User: The target is arsenate reductase from Gammaproteobacteria.

Target sequence: MSLVTLYHNPNCSKSRQTKALLEKKDVTFTTIEYLKTPLSAEEIMDLASLLGVNVRDMTRSGETAYKEQELAKAGNNQLANAIAVSPILLQRPIVVKGNNARICRPPEKVLELLD

Starting minibinder: SPNLTPEQRRRLANSFIEGVTERAIGRLRAGESIDAIQAIARQEVEGNAEIRAAMSRRKAALFYELLRKLLEKLAQ

Reply: Every structure, gain, loss and neutral effect here is a computational estimate, not a measurement.

User: What do binder substitutions p.Arg10Ile, p.Arg58Tyr and p.Leu70Thr do?

Reply: The variant scores below the starting design. The arginines' salt bridges to target Asp46 and Glu43 disappear, leaving Ile10 against target Leu50 and Tyr58 against target Ile32. Thr70 still meets target Met1. Binder Arg9 takes over the Asp46 bridge, apparently without making up the loss.

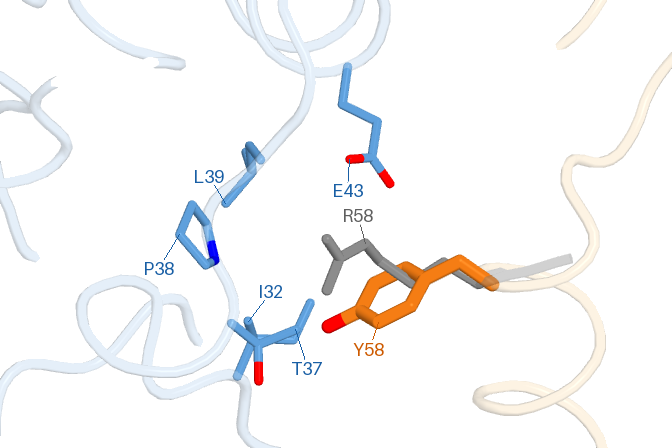
Binder p.Arg58Tyr, old side chain gray and new orange, with target Ile32, Pro38 and Glu43 in blue. Throughout, dashed lines are the polar contacts of just the one model drawn; the description keeps to bonds found in a majority of the models.

User: And p.Arg10Gln, p.Ile17Arg and p.Glu18Asp?

Reply: This is a far poorer predicted binder than the start, with no reliable placement. Glutamine cannot form the salt bridge to target Asp46, Arg17 puts charge where isoleucine met target Leu3, and the shorter Asp18 may miss target Ser2.

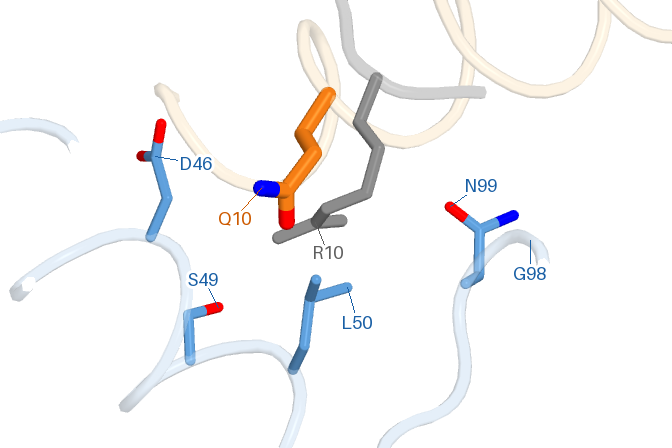
Binder p.Arg10Gln with target Asp46, Ser49 and Leu50.

User: What about p.Glu18Gly with p.Leu66Asn?

Reply: It ranks far worse than the start, and its position is uncertain. Glycine removes the side chain that hydrogen-bonded to target Ser2 and may loosen the helix, while polar asparagine may suit target Leu3 poorly.

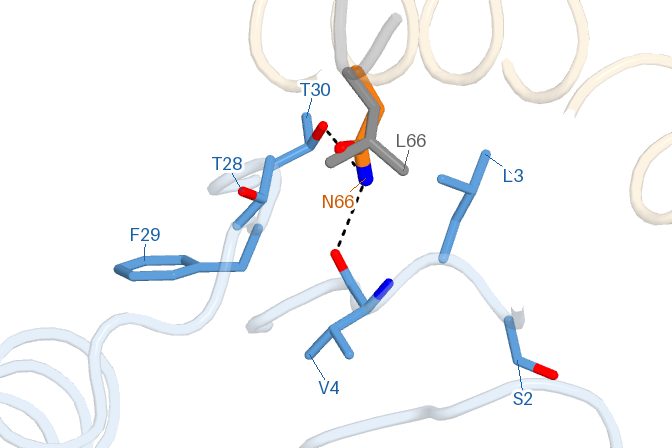
Binder p.Leu66Asn with target Leu3, Thr28, Phe29 and Thr30.

User: How do p.Thr21Arg and p.Glu65Lys fare?

Reply: By the model, the variant is much less likely to bind than the start. The original residues rested against target Met1 and Thr30, respectively. Long, positive side chains may fit badly there, but no dependable pose confirms that.

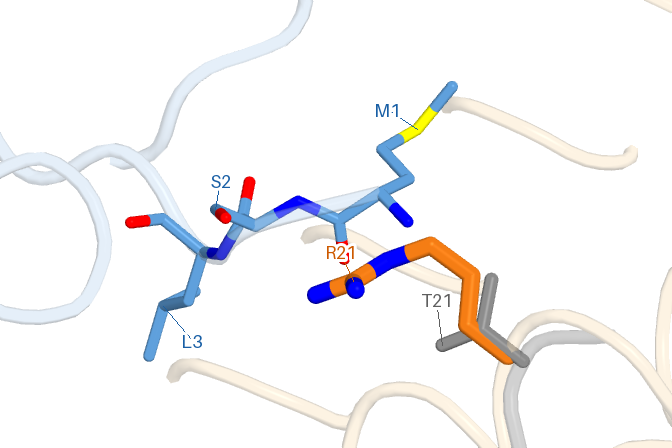
Binder p.Thr21Arg, overlaid on the earlier pose, with target Met1, Ser2 and Leu3.

User: And p.Glu65His with p.Lys69Met?

Reply: The pair is predicted to be deleterious, so the start remains the current lead. The binder docks differently: residue 65 leaves target Thr30 to hydrogen-bond with Glu43, and residue 69 trades a hydrogen bond to the target's Phe29 backbone for nonpolar contact with Ile32.

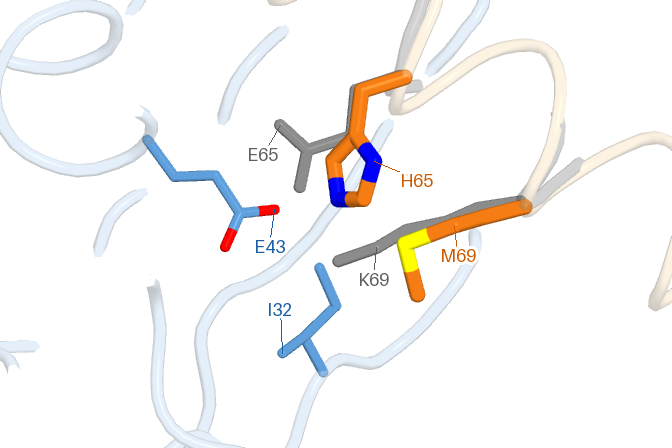
Binder p.Lys69Met and p.Glu65His with target Ile32 and Glu43, the old binder overlaid on the new pose.

User: What about p.Gln8Glu with p.Leu66Gly?

Reply: This variant scores far above the start and becomes the current lead, carrying both substitutions forward. Residue 8 has no lasting target contact either way. Leu66 lay against target Leu3 and Thr28 through Thr30, a patch glycine only grazes. Meanwhile binder Phe63 reaches target Leu3, binder Asn14 rests against target Asn99, and binder Arg58 hydrogen-bonds to the target's Thr37 backbone. Removing leucine may let the helices settle differently, though neither substitution is tested alone.

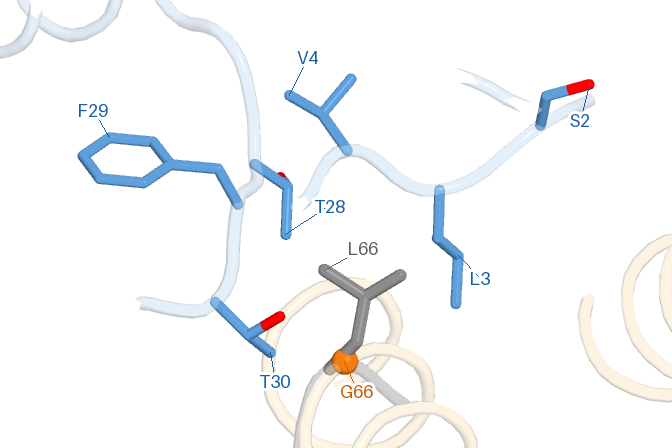
Binder p.Leu66Gly with target Leu3, Thr28, Phe29 and Thr30.

User: What follows from p.Glu7Gln, p.Arg58Lys and p.Lys73Arg?

Reply: The variant ranks far worse than the current lead and adopts another pose. Lys58 loses arginine's hold on target Thr37, Pro38 and Glu43, residue 73 moves from target Asp26 to Asp46 and Leu50, and residue 7 stays peripheral. Preserving positive charge at 58 and 73 appears insufficient.

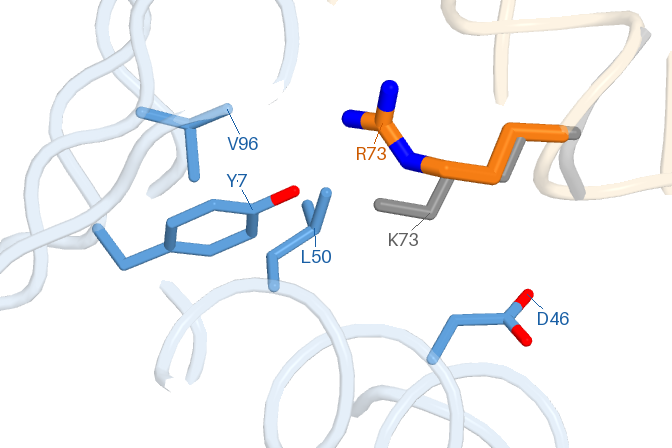
Binder p.Lys73Arg with target Asp46 and Leu50, the old binder overlaid on the new pose.

User: And p.Glu18Phe, p.Arg58Met and p.Leu67Trp?

Reply: Together they are predicted to be strongly deleterious, leaving no trustworthy pose. Nonpolar Phe18 and Met58 cannot reproduce the polar bonds to target Ser2 and Glu43, and Trp67 adds bulk where leucine only brushed target Leu3. Any of these could contribute.

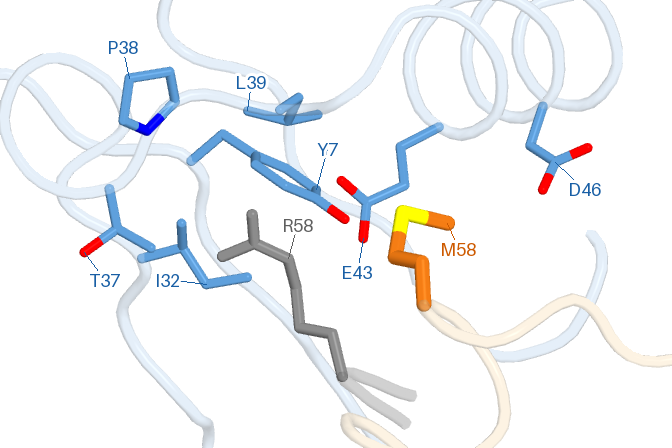
Binder p.Arg58Met with target Thr37, Pro38 and Glu43.

User: How about p.Arg10Thr, p.Leu62Met and p.Lys69Trp?

Reply: This variant scores far below the current lead and cannot be placed reliably. Threonine probably forfeits arginine's bonds to target Asp46 and Ser49. The other substitutions may disturb contacts with target Ile32 and the Phe29 backbone.

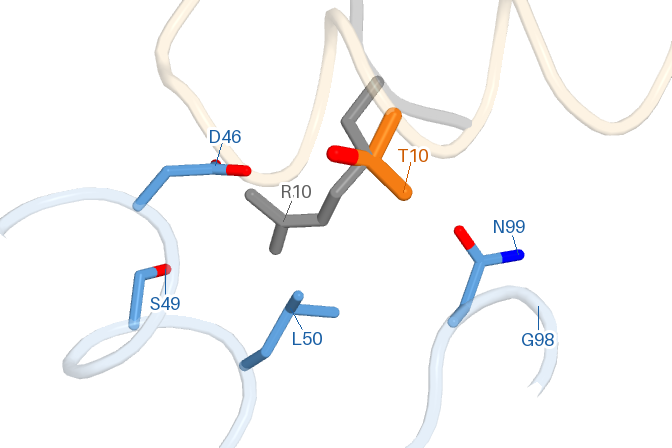
Binder p.Arg10Thr, overlaid on the earlier pose, with target Asp46, Ser49 and Leu50.

User: What do p.Thr21Ile, p.Arg58Tyr and p.Lys69His give?

Reply: A much poorer predicted binder than the current lead. Ile21 meets target Leu3, Tyr58 lies across target Ile32, Thr37, Leu39 and Glu43, and His69 touches target Thr28. However, the hydrogen bonds from 58 and 69 go, as do the salt bridges from 58 and binder Arg10. The added packing seemingly cannot compensate, even with binder Lys59 now pairing with target Asp46.

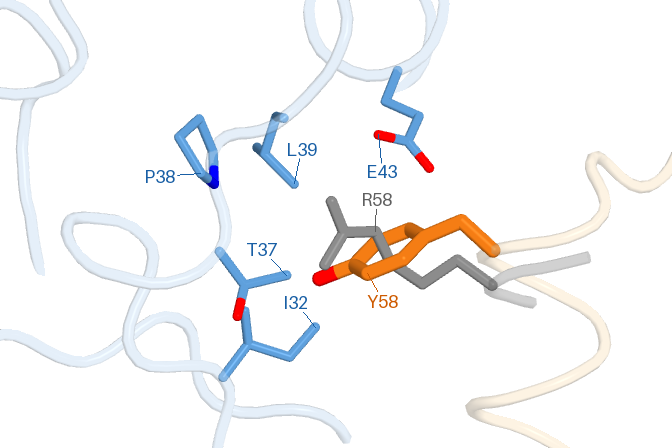
Binder p.Arg58Tyr with target Ile32, Thr37, Leu39 and Glu43.

User: And p.Glu7Arg with p.Leu62His?

Reply: The pair ranks far worse than the current lead. Residue 7 loses a faint contact with target Ser49. His62 stays on target Ile32 and adds hydrogen bonds to target Thr5 and Thr30, while binder Arg58 loses one to target Thr37. These contacts do not readily explain so large a drop.

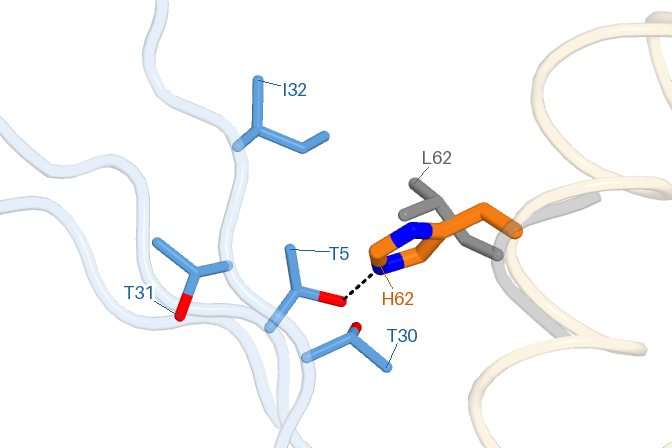
Binder p.Leu62His with target Thr5, Thr30 and Ile32.

User: What about p.Arg11Met with p.Leu70Ala?

Reply: By the model, it is less likely to bind than the current lead. Met11 only skims target Asn99, where arginine packed, and Ala70 keeps target Met1 but loses Thr28. Binder Thr21 gains contact with target Met1, while binder Arg58 loses its bond to the target's Thr37 backbone. Thinner packing is a plausible cause.

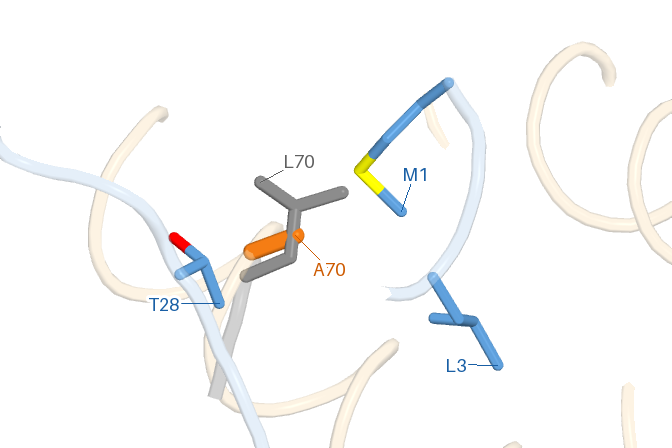
Binder p.Leu70Ala with target Met1, Leu3 and Thr28.

User: How do p.Arg10Asn, p.Asn14Glu and p.Leu62Arg fare?

Reply: They score far below the current lead, and the pose shifts. Asn10 retains only target Leu50, and Glu14 loses the hydrogen bonds to target Gly98 and Asn99. Arg62 adds a salt bridge to target Glu43, but binder Arg11 and Arg58 release target Asn99 and Thr37, respectively. The lost interactions probably outweigh the new bridge.

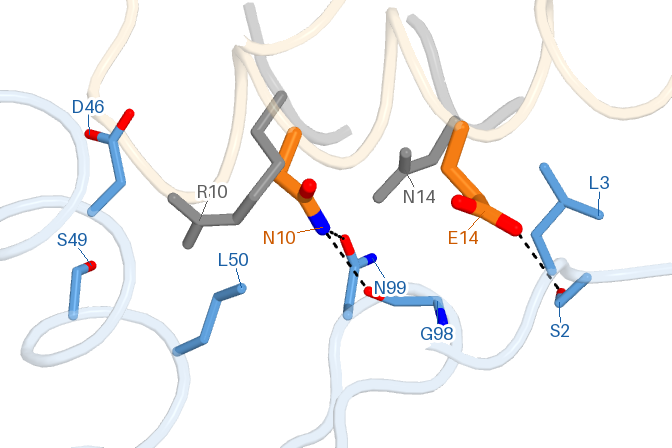
Binder p.Arg10Asn and p.Asn14Glu with target Asp46, Leu50, Gly98 and Asn99.

User: And p.Arg11Gln, p.Glu65Asn and p.Lys69Ile?

Reply: Relative to the current lead, these are predicted to be highly deleterious. Gln11 and Asn65, both shorter than before, scarcely reach target Asn99 and Thr30. Ile69 swaps the bond to the target's Phe29 backbone for contact with Thr28, and binder Arg58 loses target Thr37. Several small losses may add up.

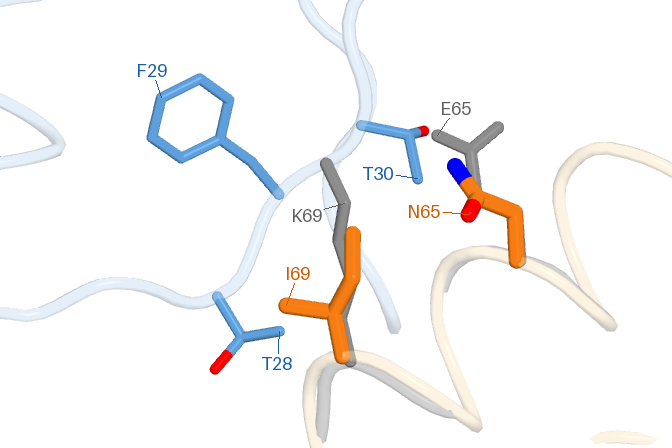
Binder p.Lys69Ile and p.Glu65Asn with target Thr28, Phe29 and Thr30.

User: What about p.Ala30Gly with p.Ala49Pro?

Reply: The pair is predicted to be roughly neutral, and the current lead stays. Neither binder position steadily touches the target before or after, which may explain the tolerance.

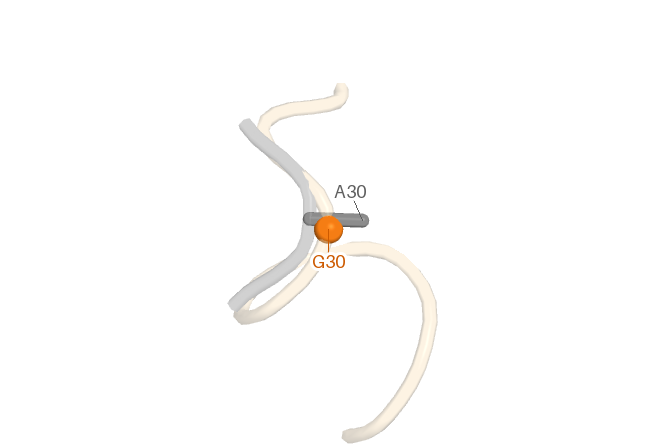
Binder p.Ala30Gly, with no target residue near enough to draw.

User: And p.Ile17Leu, p.Gly66Trp and p.Lys69Leu?

Reply: This variant ranks better than the current lead and replaces it. Where glycine made little contact, Trp66 covers target Met1, Ser2, Leu3, Thr28 and Phe29 and hydrogen-bonds to the Thr28 backbone. Leu69 gives up lysine's bond to target Phe29, binder Phe63 leaves target Leu3, and residue 17 has no steady contact either way. The broad ring plausibly outweighs these losses, though its effect is not isolated.

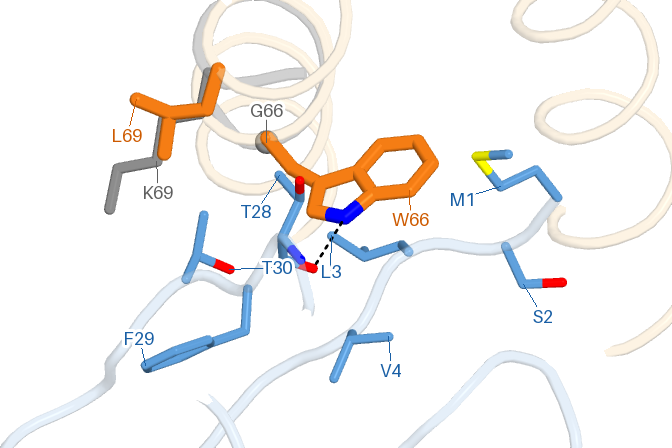
Binder p.Gly66Trp and p.Lys69Leu with target Met1, Leu3, Thr28 and Phe29.

User: Which design is best overall?

Reply: The one carrying p.Gln8Glu, p.Ile17Leu, p.Leu66Trp and p.Lys69Leu relative to the start. It is a far better predicted binder than that design, with a confidently modelled interface.

Final sequence: SPNLTPEERRRLANSFLEGVTERAIGRLRAGESIDAIQAIARQEVEGNAEIRAAMSRRKAALFYEWLRLLLEKLAQ

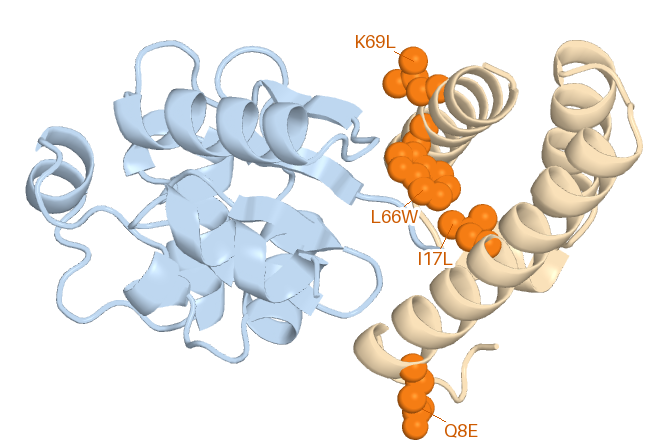
The final complex, target pale blue and binder pale orange, with side chains that differ from the start as orange spheres.

User: What does this target want from a binder?

Reply: The predictions favor arginines at binder positions 10 and 58, forming salt bridges with target Asp46 and Glu43 and hydrogen bonds nearby. They also favor keeping polar partners: binder Asn14 for target Gly98 and Asn99, Glu18 for target Ser2, and Lys73 for target Asp26 and Thr28.

Packing comes from binder Leu62 on target Ile32, Leu70 on target Met1 and Thr28, and the long Arg11 and Glu65 on target Asn99 and Thr30. At binder position 66, glycine and tryptophan both appear in improved variants, so size alone is no guide, but the best design covers the target's N-terminal patch with tryptophan. Alongside it, Lys69 can be replaced.

The predictions argue against replacing Arg10 or Arg58, putting polar residues at 62, or trimming side chains at 11, 65 and 70. Because the substitutions come in groups, each of these preferences is an inference.